Side-chain replacements in a minibinder for a PPC domain-containing protein

The target is a PPC domain-containing protein from an Oscillospiraceae bacterium.

Target sequence: MFTACGKMARVVSFKLAPGDDLEAGLIAVCERYQLQNGVILSAFGSLQNAIVKNVISIPTVKYNAGYGEPTELEGPIELLGASGVICHTDEGKILPHIHILLSDRNANGFGGHLCPGTKVQITVEGAIAEFEGINMRKLMDHERNILIFRPEQL

Starting binder sequence: SEFDDPDSDDPYSDRAVVNQLADNVIEAAKKKGLDPKEVAAPDNKAYLEELYQELKKILPKQSDKWTRELAEATLKEVRRRQ

Computed backbone of the complex, before any changes:
């Protein structure tokens, strides 16, 4: 178990425009303010589509699970919310990790890990909070060529 | 390919799956007295096909294209480690 305790610092309000890539748009918001340690407080609106990954059973790997093939959901779709953390590499690259909640015209619920290519229909609005006293670090494991999230106490 | 993203993260990511499958390929090759470098060679189409068929059995709900790409990424990772 890895934990760190800190305070909320800045809060950034945002509105994304039609055709914006949702993930790239949220990254751009963070880059504008060099927000490297944080959490998505809210994100909601309408999407042209959604591209998501979900965990599937993979019996031959350590946890018997991993992300499967991305699923594209046809729009228009409601974005009901986003849950995510704002992290960075030791080189300072901002890397959010975001899951989304969606609904369609029939009020069916969907969601998963947000992938590139998910695009805004009308708007996506929300807020991102910055942490103070917490280092939201993603560490490169060079042996396995994978980034690992680790919150660190400042 | 999504399997080649160097910014992929955490134990559930595409990179994590590729890394663990690469571990399995290396271990299986060593148990058979085979060189993992030769097993994963880019021109070893027979082994790529064998790995792809094994993955199809355990991932029946994924597309053939995606499963083949996963097999290819796995052998690329085995080569990178050699």
């Amino acid at each position: 178990m890895f934990t760190a305790c800190g305070k909320m610092a800045r809060v950034v309000s945002f509105k994304l425009a039609p055709g914006d890539d949702l993930e790239a748009g949220l990254i751009a918001v963070c880059e504008r303010y060099q927000l490297q340690n944080g959490v998505i407080l809210s994100a909601f609106g309408s999407l042209q589509n959604a591209i998501v990954k979900n965990v599937i059973s993979i019996p031959t790997v350590k946890y018997n699970a991993g992300y499967g093939e991305p699923t594209e959901l046809e729009g228009p779709i409601e974005l009901l919310g986003a849950s995510g953390v704002i992290c960075h590499t030791d080189e300072g690259k901002i890397l959010p990790h975001i899951h989304i909640l969606l609904s369609d015209r029939n009020a069916n619920g969907f969601g998963g890990h947000l992938c590139p290519g998910t695009k805004v229909q009308i708007t996506v609005e929300g807020a991102i909070a910055e942490f103070e006293g917490i280092n939201m670090r993603k560490l490169m494991d060079h042996e396995r060529n994978i980034l690992i999230f680790r919150p660190e106490q400042l | 390919s999504e399997f080649d993203d160097p910014d992929s993260d955490d134990p559930y990511s595409d990179r994590a799956v590729v890394n663990q499958l690469a571990d399995n390929v290396i271990e299986a090759a060593k148990k058979k007295g085979l060189d993992p470098k030769e097993v994963a060679a880019p021109d070893n189409k027979a082994y790529l096909e064998e790995l792809y068929q094994e993955l199809k059995k355990i991932l029946p709900k994924q597309s053939d294209k995606w499963t083949r790409e996963l097999a290819e990424a796995t052998l690329k990772e085995v080569r990178r480690r050699q």

Every structure and binding outcome described here is a computed prediction, not a measurement.

The variant p.Asp9Gln/p.Asn19Asp leaves predicted binding about the same. Binder residue 9, in the N-terminal loop, trades a faint contact with target Lys138 and Leu147 for an equally faint one with Lys62 and Tyr63. In helix 1, Asp19 forms a salt bridge with target Arg144, whose backbone Asn19 holds by a hydrogen bond. One polar interaction replaces another, and the starting design remains the parent sequence.

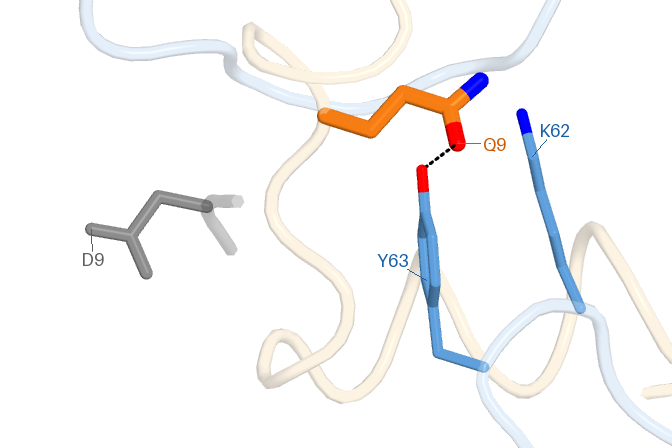
The p.Asp9Gln site near target Lys62 and Tyr63, with the old binder laid onto the new pose; the old side chain is gray, the new one orange and the target's residues blue. These views use one predicted model apiece and draw its polar contacts as dashes; the discussion ignores those that don't recur across predictions.

With p.Pro6Ala/p.Leu21Val/p.Glu77Pro, predicted binding is weaker. Leu21 of binder helix 1 rests against target Val61, which the shorter valine hardly reaches. The replacements at loop position 6 and in helix 4 remove only marginal contacts, but proline can disturb a helix, and binder Arg80 nearby loses its hydrogen bond to the backbone of target Glu143. Binder Asp23 also loses its salt bridge to target Arg144. Any of the three replacements could be responsible, and none is kept.

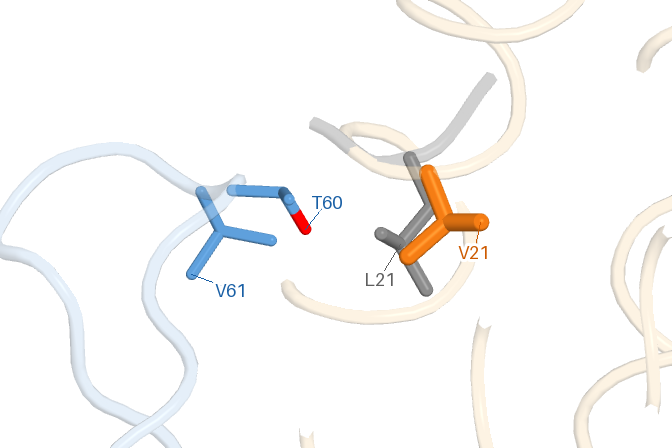
The p.Leu21Val site with target Thr60 and Val61.

On its own, p.Asn19Tyr makes no appreciable difference to predicted binding. The binder's new ring lies against target Arg144 and Asn145 but gives up asparagine's hydrogen bond to the Arg144 backbone. Binder Ala16 gains contact with target Ile146, while the polar links from binder Asp23 and Arg80 disappear. Added packing seems to balance these losses, and the parent sequence stands.

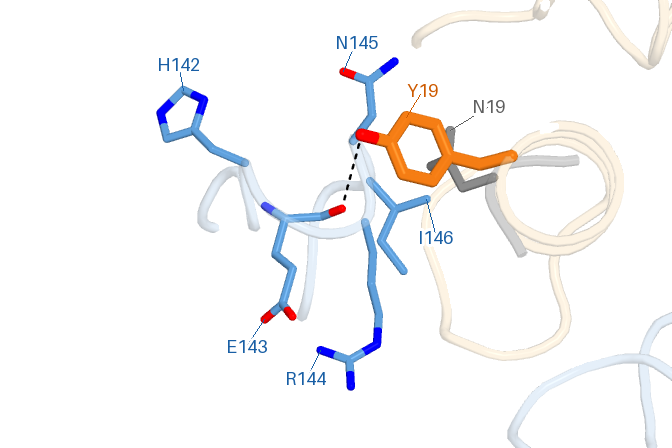
The p.Asn19Tyr site beside target residues His142 to Ile146.

Predicted binding is also essentially unchanged by p.Pro11Ala/p.Asp14Gln/p.Arg80Lys. In the binder's loop, Ala11 meets target Tyr63 as proline does. Gln14 in helix 1 exchanges a salt bridge with target Lys53 for contact with Tyr67 and a hydrogen bond to the Gly68 backbone. Lys80 in helix 4 lacks arginine's bond to target Glu143, while binder Asp9 gains one to target His97. This reshuffled interface is not carried forward.

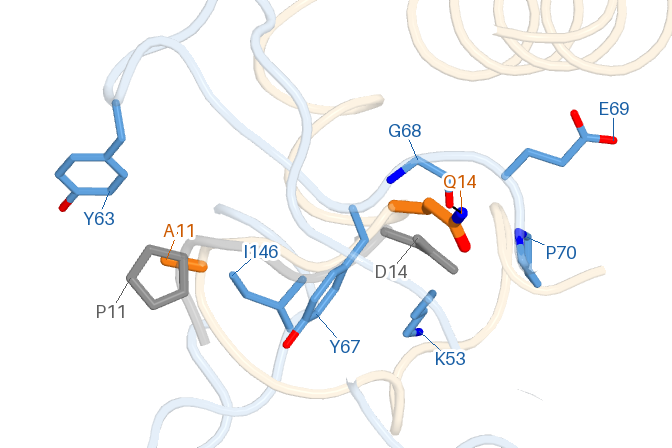
The p.Asp14Gln and p.Pro11Ala sites, with target residues including Lys53, Tyr63, Tyr67 and Gly68.

For p.Asn19Tyr/p.Gln20Asp, predicted binding is stronger. Asp20 in binder helix 1 retains glutamine's contact with target Val61 and its hydrogen bond to the Lys62 backbone, and adds a salt bridge to Arg144, which binder Asp23 releases. Tyr19 now lies along target Glu143 and Arg144 and bonds to the Glu143 backbone. Since tyrosine alone is neutral, the gain probably depends on Asp20, by itself or in partnership with Tyr19. This variant becomes the parent sequence.

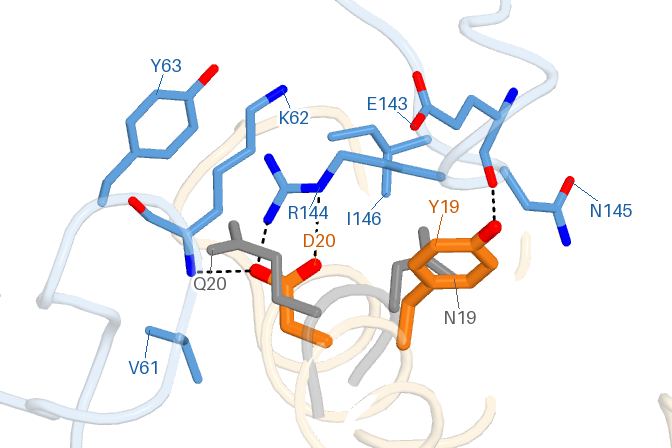
The p.Gln20Asp and p.Asn19Tyr sites, with target residues including Val61, Lys62, Glu143 and Arg144.

The combination p.Ser8Thr/p.Asp20Tyr holds predicted binding roughly level. Binder loop residue 8 loses its backbone pairing with target Leu147. Tyr20 leans on target Val61 and Lys62 and reaches Arg144 with a hydrogen bond in place of the salt bridge. A negative charge at position 20 thus appears dispensable when other contacts compensate. The parent sequence is retained.

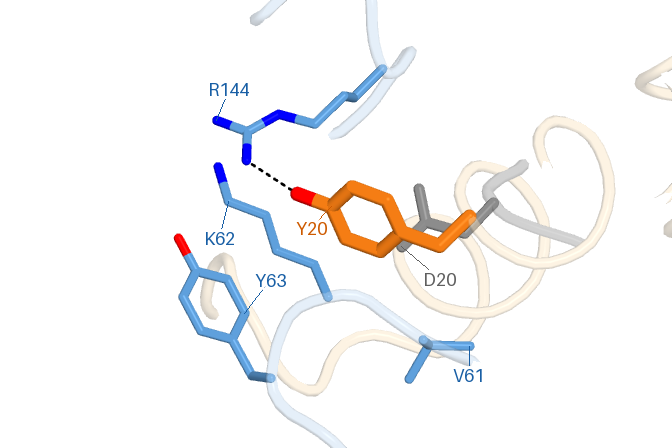
The p.Asp20Tyr site with target Val61, Lys62, Tyr63 and Arg144.

Predicted binding is much weaker for p.Arg15Asp/p.Asp20Trp/p.Trp66Arg, and the binder can no longer be placed reliably on the target. In the parent sequence, Arg15 of helix 1 hydrogen-bonds to target Asn145, Asp20 links target Lys62 and Arg144, and Trp66 of helix 4 covers target Gly68 and Glu69. A charge reversal, a bulky ring and the loss of an aromatic surface could each be damaging, but their effects cannot be separated. The variant is dropped.

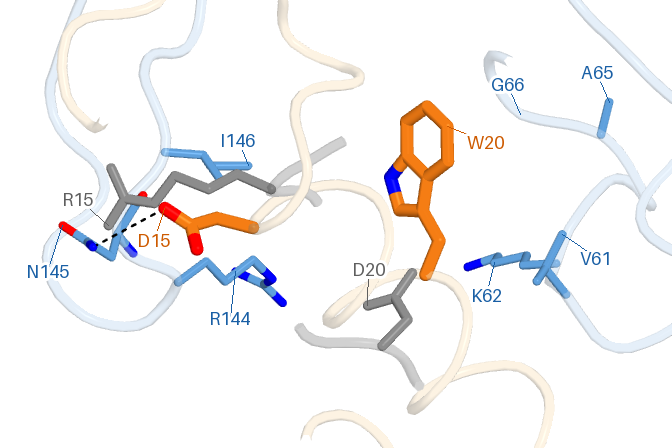
The p.Arg15Asp and p.Asp20Trp sites, with target residues including Val61, Lys62, Arg144 and Asn145.

The variant p.Asp5Glu/p.Pro11Leu/p.Asp14Pro gives stronger predicted binding. Binder residue 5 stays clear of the target, and Leu11 takes over proline's contact with target Tyr63. Pro14 gives up the salt bridge to target Lys53, but binder Asp9 leaves target Lys138 to assume that role and also meets Tyr67. The backbone of binder Ser8 now bonds to Lys138. Proline often suits the start of a helix, and moving it from position 11 to 14 may let the loop settle differently. No replacement is isolated, and all three enter the parent sequence.

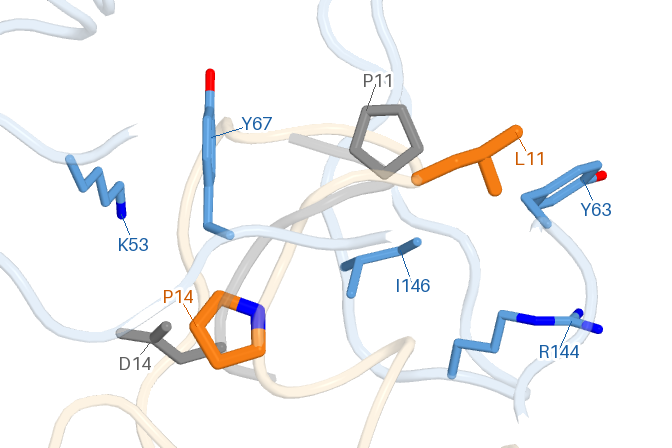
The p.Pro11Leu and p.Asp14Pro sites with target Lys53, Tyr63, Tyr67, Arg144 and Ile146.

Little happens to predicted binding with p.Glu2Val/p.Ala16Phe/p.Lys61Asn. Where Ala16 of binder helix 1 only grazes target Ile146, phenylalanine reaches Lys62, Tyr63, Arg144 and Ile146. Binder loop residue 2 loses a slight contact with target Pro70, and binder loop residue 61 has no lasting partner in either form. The ring evidently fits, though any benefit may be offset by the other replacements. The parent sequence stays in place.

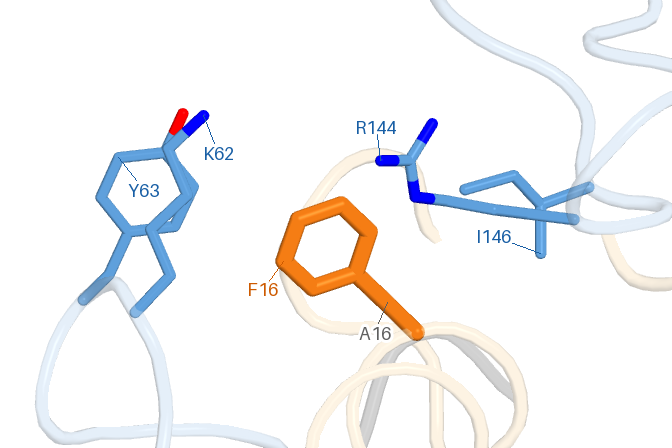
The p.Ala16Phe site with target Lys62, Tyr63, Arg144 and Ile146.

With p.Asp4Leu/p.Arg15Ala, predicted binding stays about where it is. Alanine at binder position 15 loses arginine's hydrogen bond to the backbone of target Asn145 and most of its packing against Asn145 and Ile146. Meanwhile the binder's loop engages Asn145 through the backbone of Leu4 and through Pro6. Arginine therefore seems replaceable here, although this variant is not adopted.

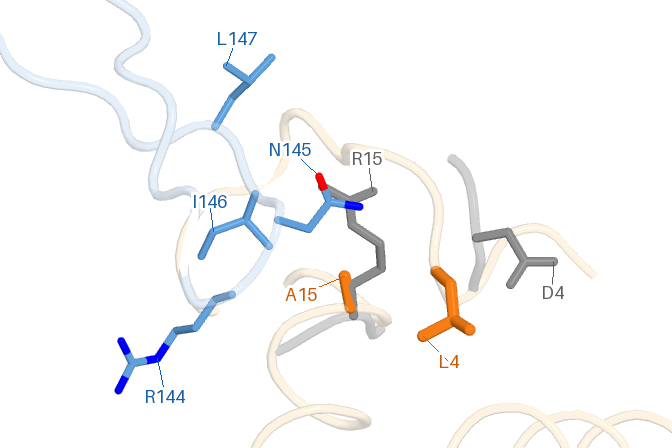
The p.Arg15Ala and p.Asp4Leu sites beside target residues Arg144 to Leu147.

Under p.Pro6Lys/p.Leu11Pro/p.Asp20His, predicted binding is weaker. Binder Lys6 gains contact with target Met140 and Asn145, but Pro11 no longer meets Tyr63, and His20 lacks aspartate's hydrogen bond to the Lys62 backbone. The binder's loop also loses the links from Ser8, Asp9 and Asp10 to target Lys138, Lys53 and Leu147, respectively. Prolines at both 11 and 14 may overconstrain the loop, though the other replacements could contribute. The parent sequence is kept.

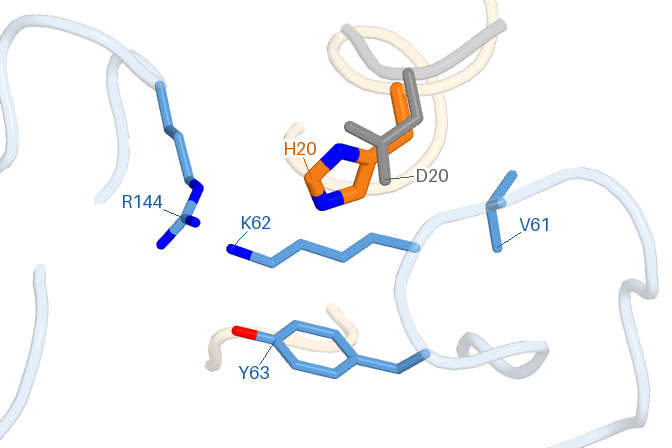
The p.Asp20His site with target Val61, Lys62, Tyr63 and Arg144.

The single replacement p.Arg15Val makes predicted binding stronger. Valine in binder helix 1 preserves the packing against target Asn145 and Ile146 without arginine's hydrogen bond, and binder Pro6 settles against target Met140. A compact nonpolar side chain plausibly suits Ile146 and avoids a positive charge near target Arg144. Alanine also removes that charge but hardly reaches the surface, which suggests that some bulk matters. Val15 joins the parent sequence.

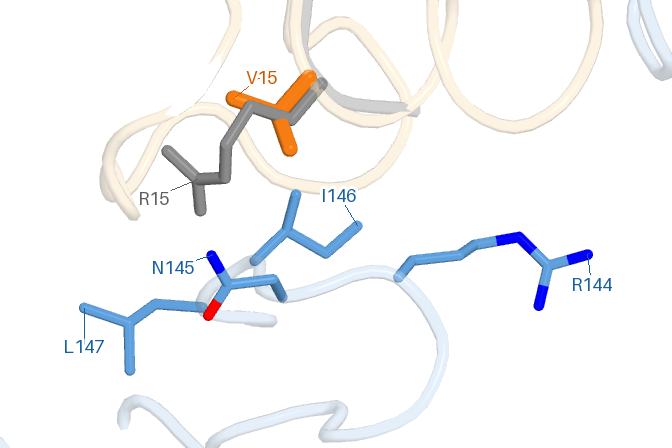
The p.Arg15Val site beside target residues Arg144 to Leu147.

Predicted binding is stronger with p.Asp9Ser/p.Thr67Val. Binder Ser9 remains against target Tyr67 and holds Lys53 by a hydrogen bond instead of a salt bridge, giving up aspartate's bond to His113. The loop shifts: binder Asp7 and Ser8 let go of target Leu147, Pro6 meets Ile146 and Leu147, and the Asp4 backbone bonds to Asn145. Val67 in binder helix 4 has no persistent target partner, so any effect it has is presumably indirect. The credit cannot be divided, and both replacements pass into the parent sequence.

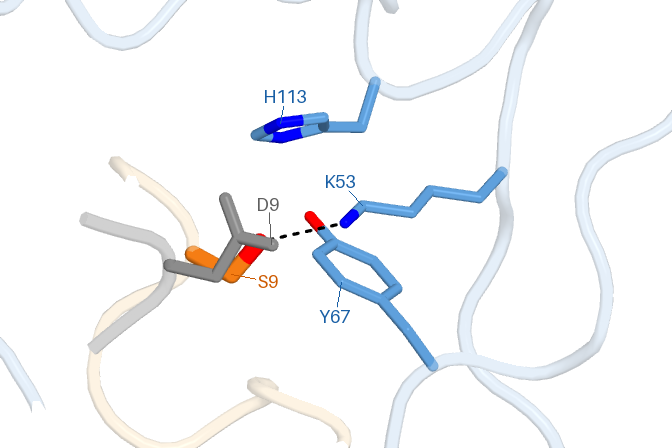
The p.Asp9Ser site with target Lys53, Tyr67 and His113.

The replacement p.Gln62Met is about neutral for predicted binding. In the loop before binder helix 4, glutamine touches target Ile56 and hydrogen-bonds to the Glu69 backbone. Methionine cannot make that bond but spreads over Ile56, Gly68 and Glu69. Wider packing apparently compensates, and the parent sequence keeps glutamine.

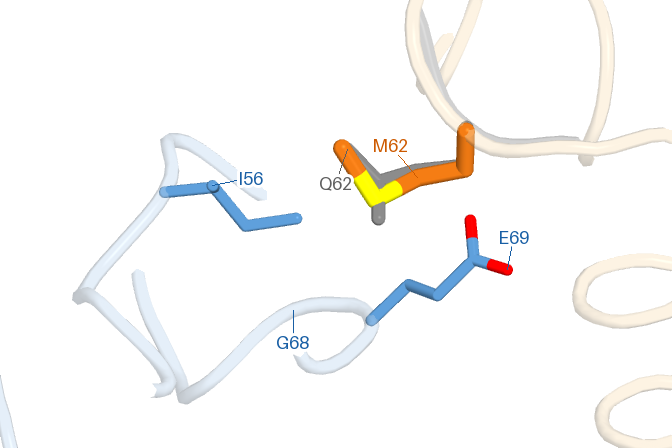
The p.Gln62Met site with target Ile56, Gly68 and Glu69.

For p.Glu2Phe/p.Tyr12Leu, predicted binding is far weaker. Binder loop residue 12 keeps its backbone pairing with target Tyr67, but leucine turns toward Ala65 and Gly66 and loses the ring's contact with Val55. Phe2 does not maintain glutamate's light contact with target Pro70, and the bond from binder Asp4 to target Asn145 disappears. Losing the aromatic fit is a plausible cause, although position 2 may share responsibility. Neither replacement is kept.

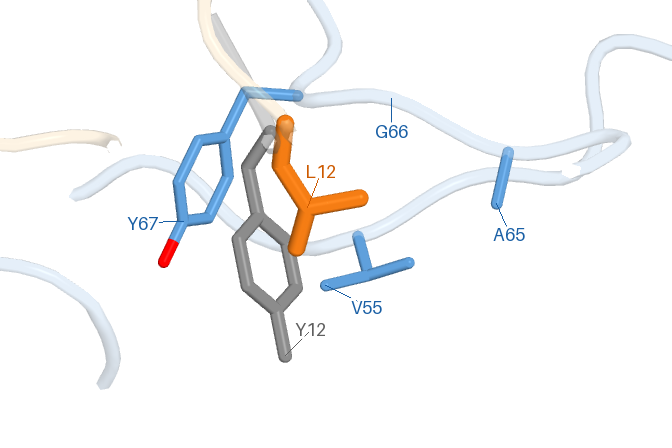
The p.Tyr12Leu site with target Val55, Ala65, Gly66 and Tyr67.

The pair p.Leu11Gln/p.Leu21Val yields weaker predicted binding. Binder Gln11 still meets target Tyr63 and Ile148, though it brings a polar amide to a largely nonpolar patch. Val21 again falls short of a firm contact with target Val61, and binder Asp4 loses its bond to target Asn145. A regained salt bridge from binder Asp20 to target Arg144 does not make up the difference, and the parent sequence is unchanged.

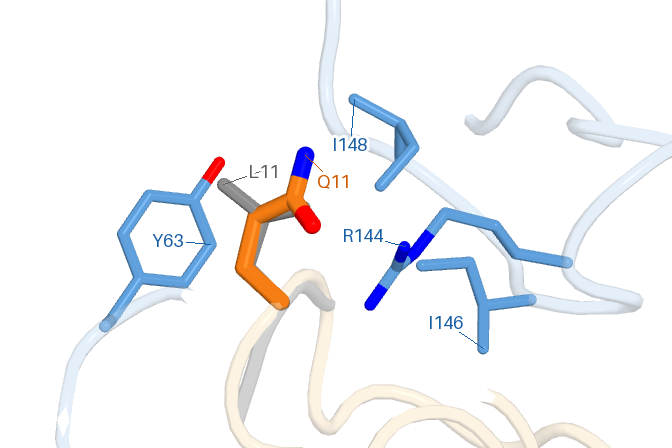
The p.Leu11Gln site with target Tyr63, Arg144, Ile146 and Ile148.

With p.Glu2Val alone, predicted binding is weaker. Glutamate near the binder's N terminus merely brushes target Pro70, and valine makes no lasting contact. So small a change in contacts does not explain the result, and the same replacement is tolerated alongside p.Ala16Phe/p.Lys61Asn in an earlier parent sequence. Glu2 stays.

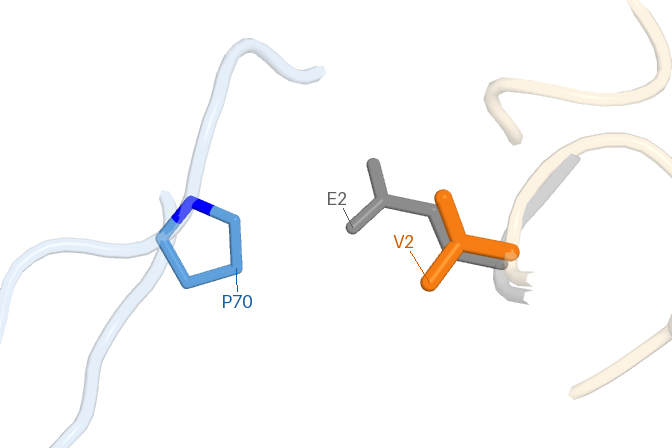
The p.Glu2Val site with target Pro70.

Predicted binding is much weaker with p.Leu21Lys. The charged side chain in binder helix 1 abandons leucine's contact with target Val61. Other contacts go too, including binder Ile58 with target Thr60 and the hydrogen bond from binder Tyr19 to target Glu143. Together with the two valine-containing variants, this suggests that position 21 needs both nonpolar character and reach. The parent sequence retains leucine.

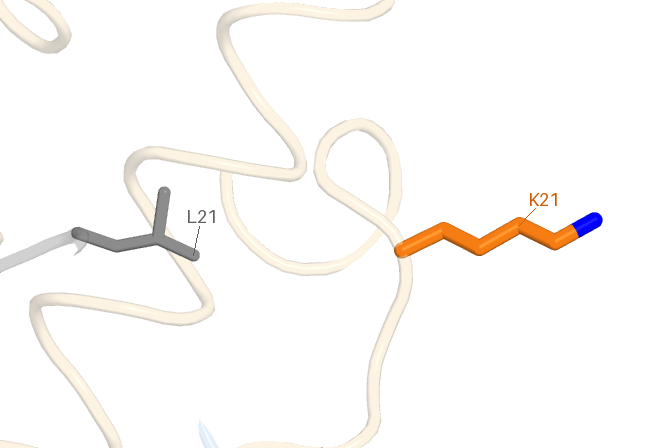
The p.Leu21Lys site, with the old binder laid onto the new pose and no target residue near enough to be drawn.

The best design overall carries p.Asp5Glu/p.Asp9Ser/p.Pro11Leu/p.Asp14Pro/p.Arg15Val/p.Asn19Tyr/p.Gln20Asp/p.Thr67Val. Its predicted binding is far stronger than that of the starting design, and its interface is modelled with confidence.

Final binder sequence: SEFDEPDSSDLYSPVAVVYDLADNVIEAAKKKGLDPKEVAAPDNKAYLEELYQELKKILPKQSDKWVRELAEATLKEVRRRQ

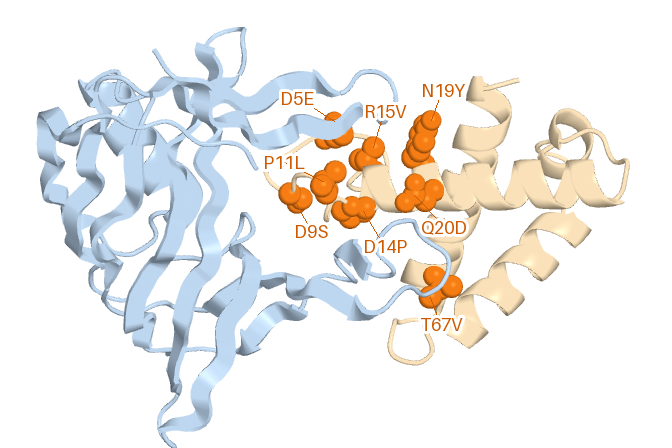
The whole final complex, with the target pale blue, the binder pale orange and side chains that differ from the start shown as orange spheres.

Against this target, the predictions favor well-fitted nonpolar contacts supported by hydrogen bonds to the backbone. In binder helix 1, the clearest preferences are leucine at 21 against target Val61 and a compact hydrophobic residue such as valine at 15 against Asn145 and Ile146. Tyr19 and Asp20 are favored as a pair, the former beside target Glu143 and Arg144 and the latter bonded to the Lys62 backbone. A salt bridge from position 20 appears optional, as the final model lacks it.

In the binder's N-terminal loop, the favored arrangement places Pro6 against target Met140 and Asn145 to Leu147, a small polar Ser9 at Lys53, Leu11 against Tyr63 and Ile148, and an aromatic Tyr12 against Val55 and Tyr67, with Pro14 following at the start of the helix. These preferences come from combined replacements and are less certain individually. Further along the binder, Ile58 and Leu59 meet the target's loop from Ile58 to Thr60, while Gln62, Ser63 and Trp66 gather around target Glu69; methionine serves about equally well at 62.

The predictions argue against shortening or charging binder residue 21 and against replacing Glu2 with valine on its own. More tentatively, they disfavor losing the ring at 12, putting glutamine at 11 or prolines at both 11 and 14, and changing positions 15, 20 and 66 together to aspartate, tryptophan and arginine. An added salt bridge or a larger contact surface does not by itself ensure stronger predicted binding.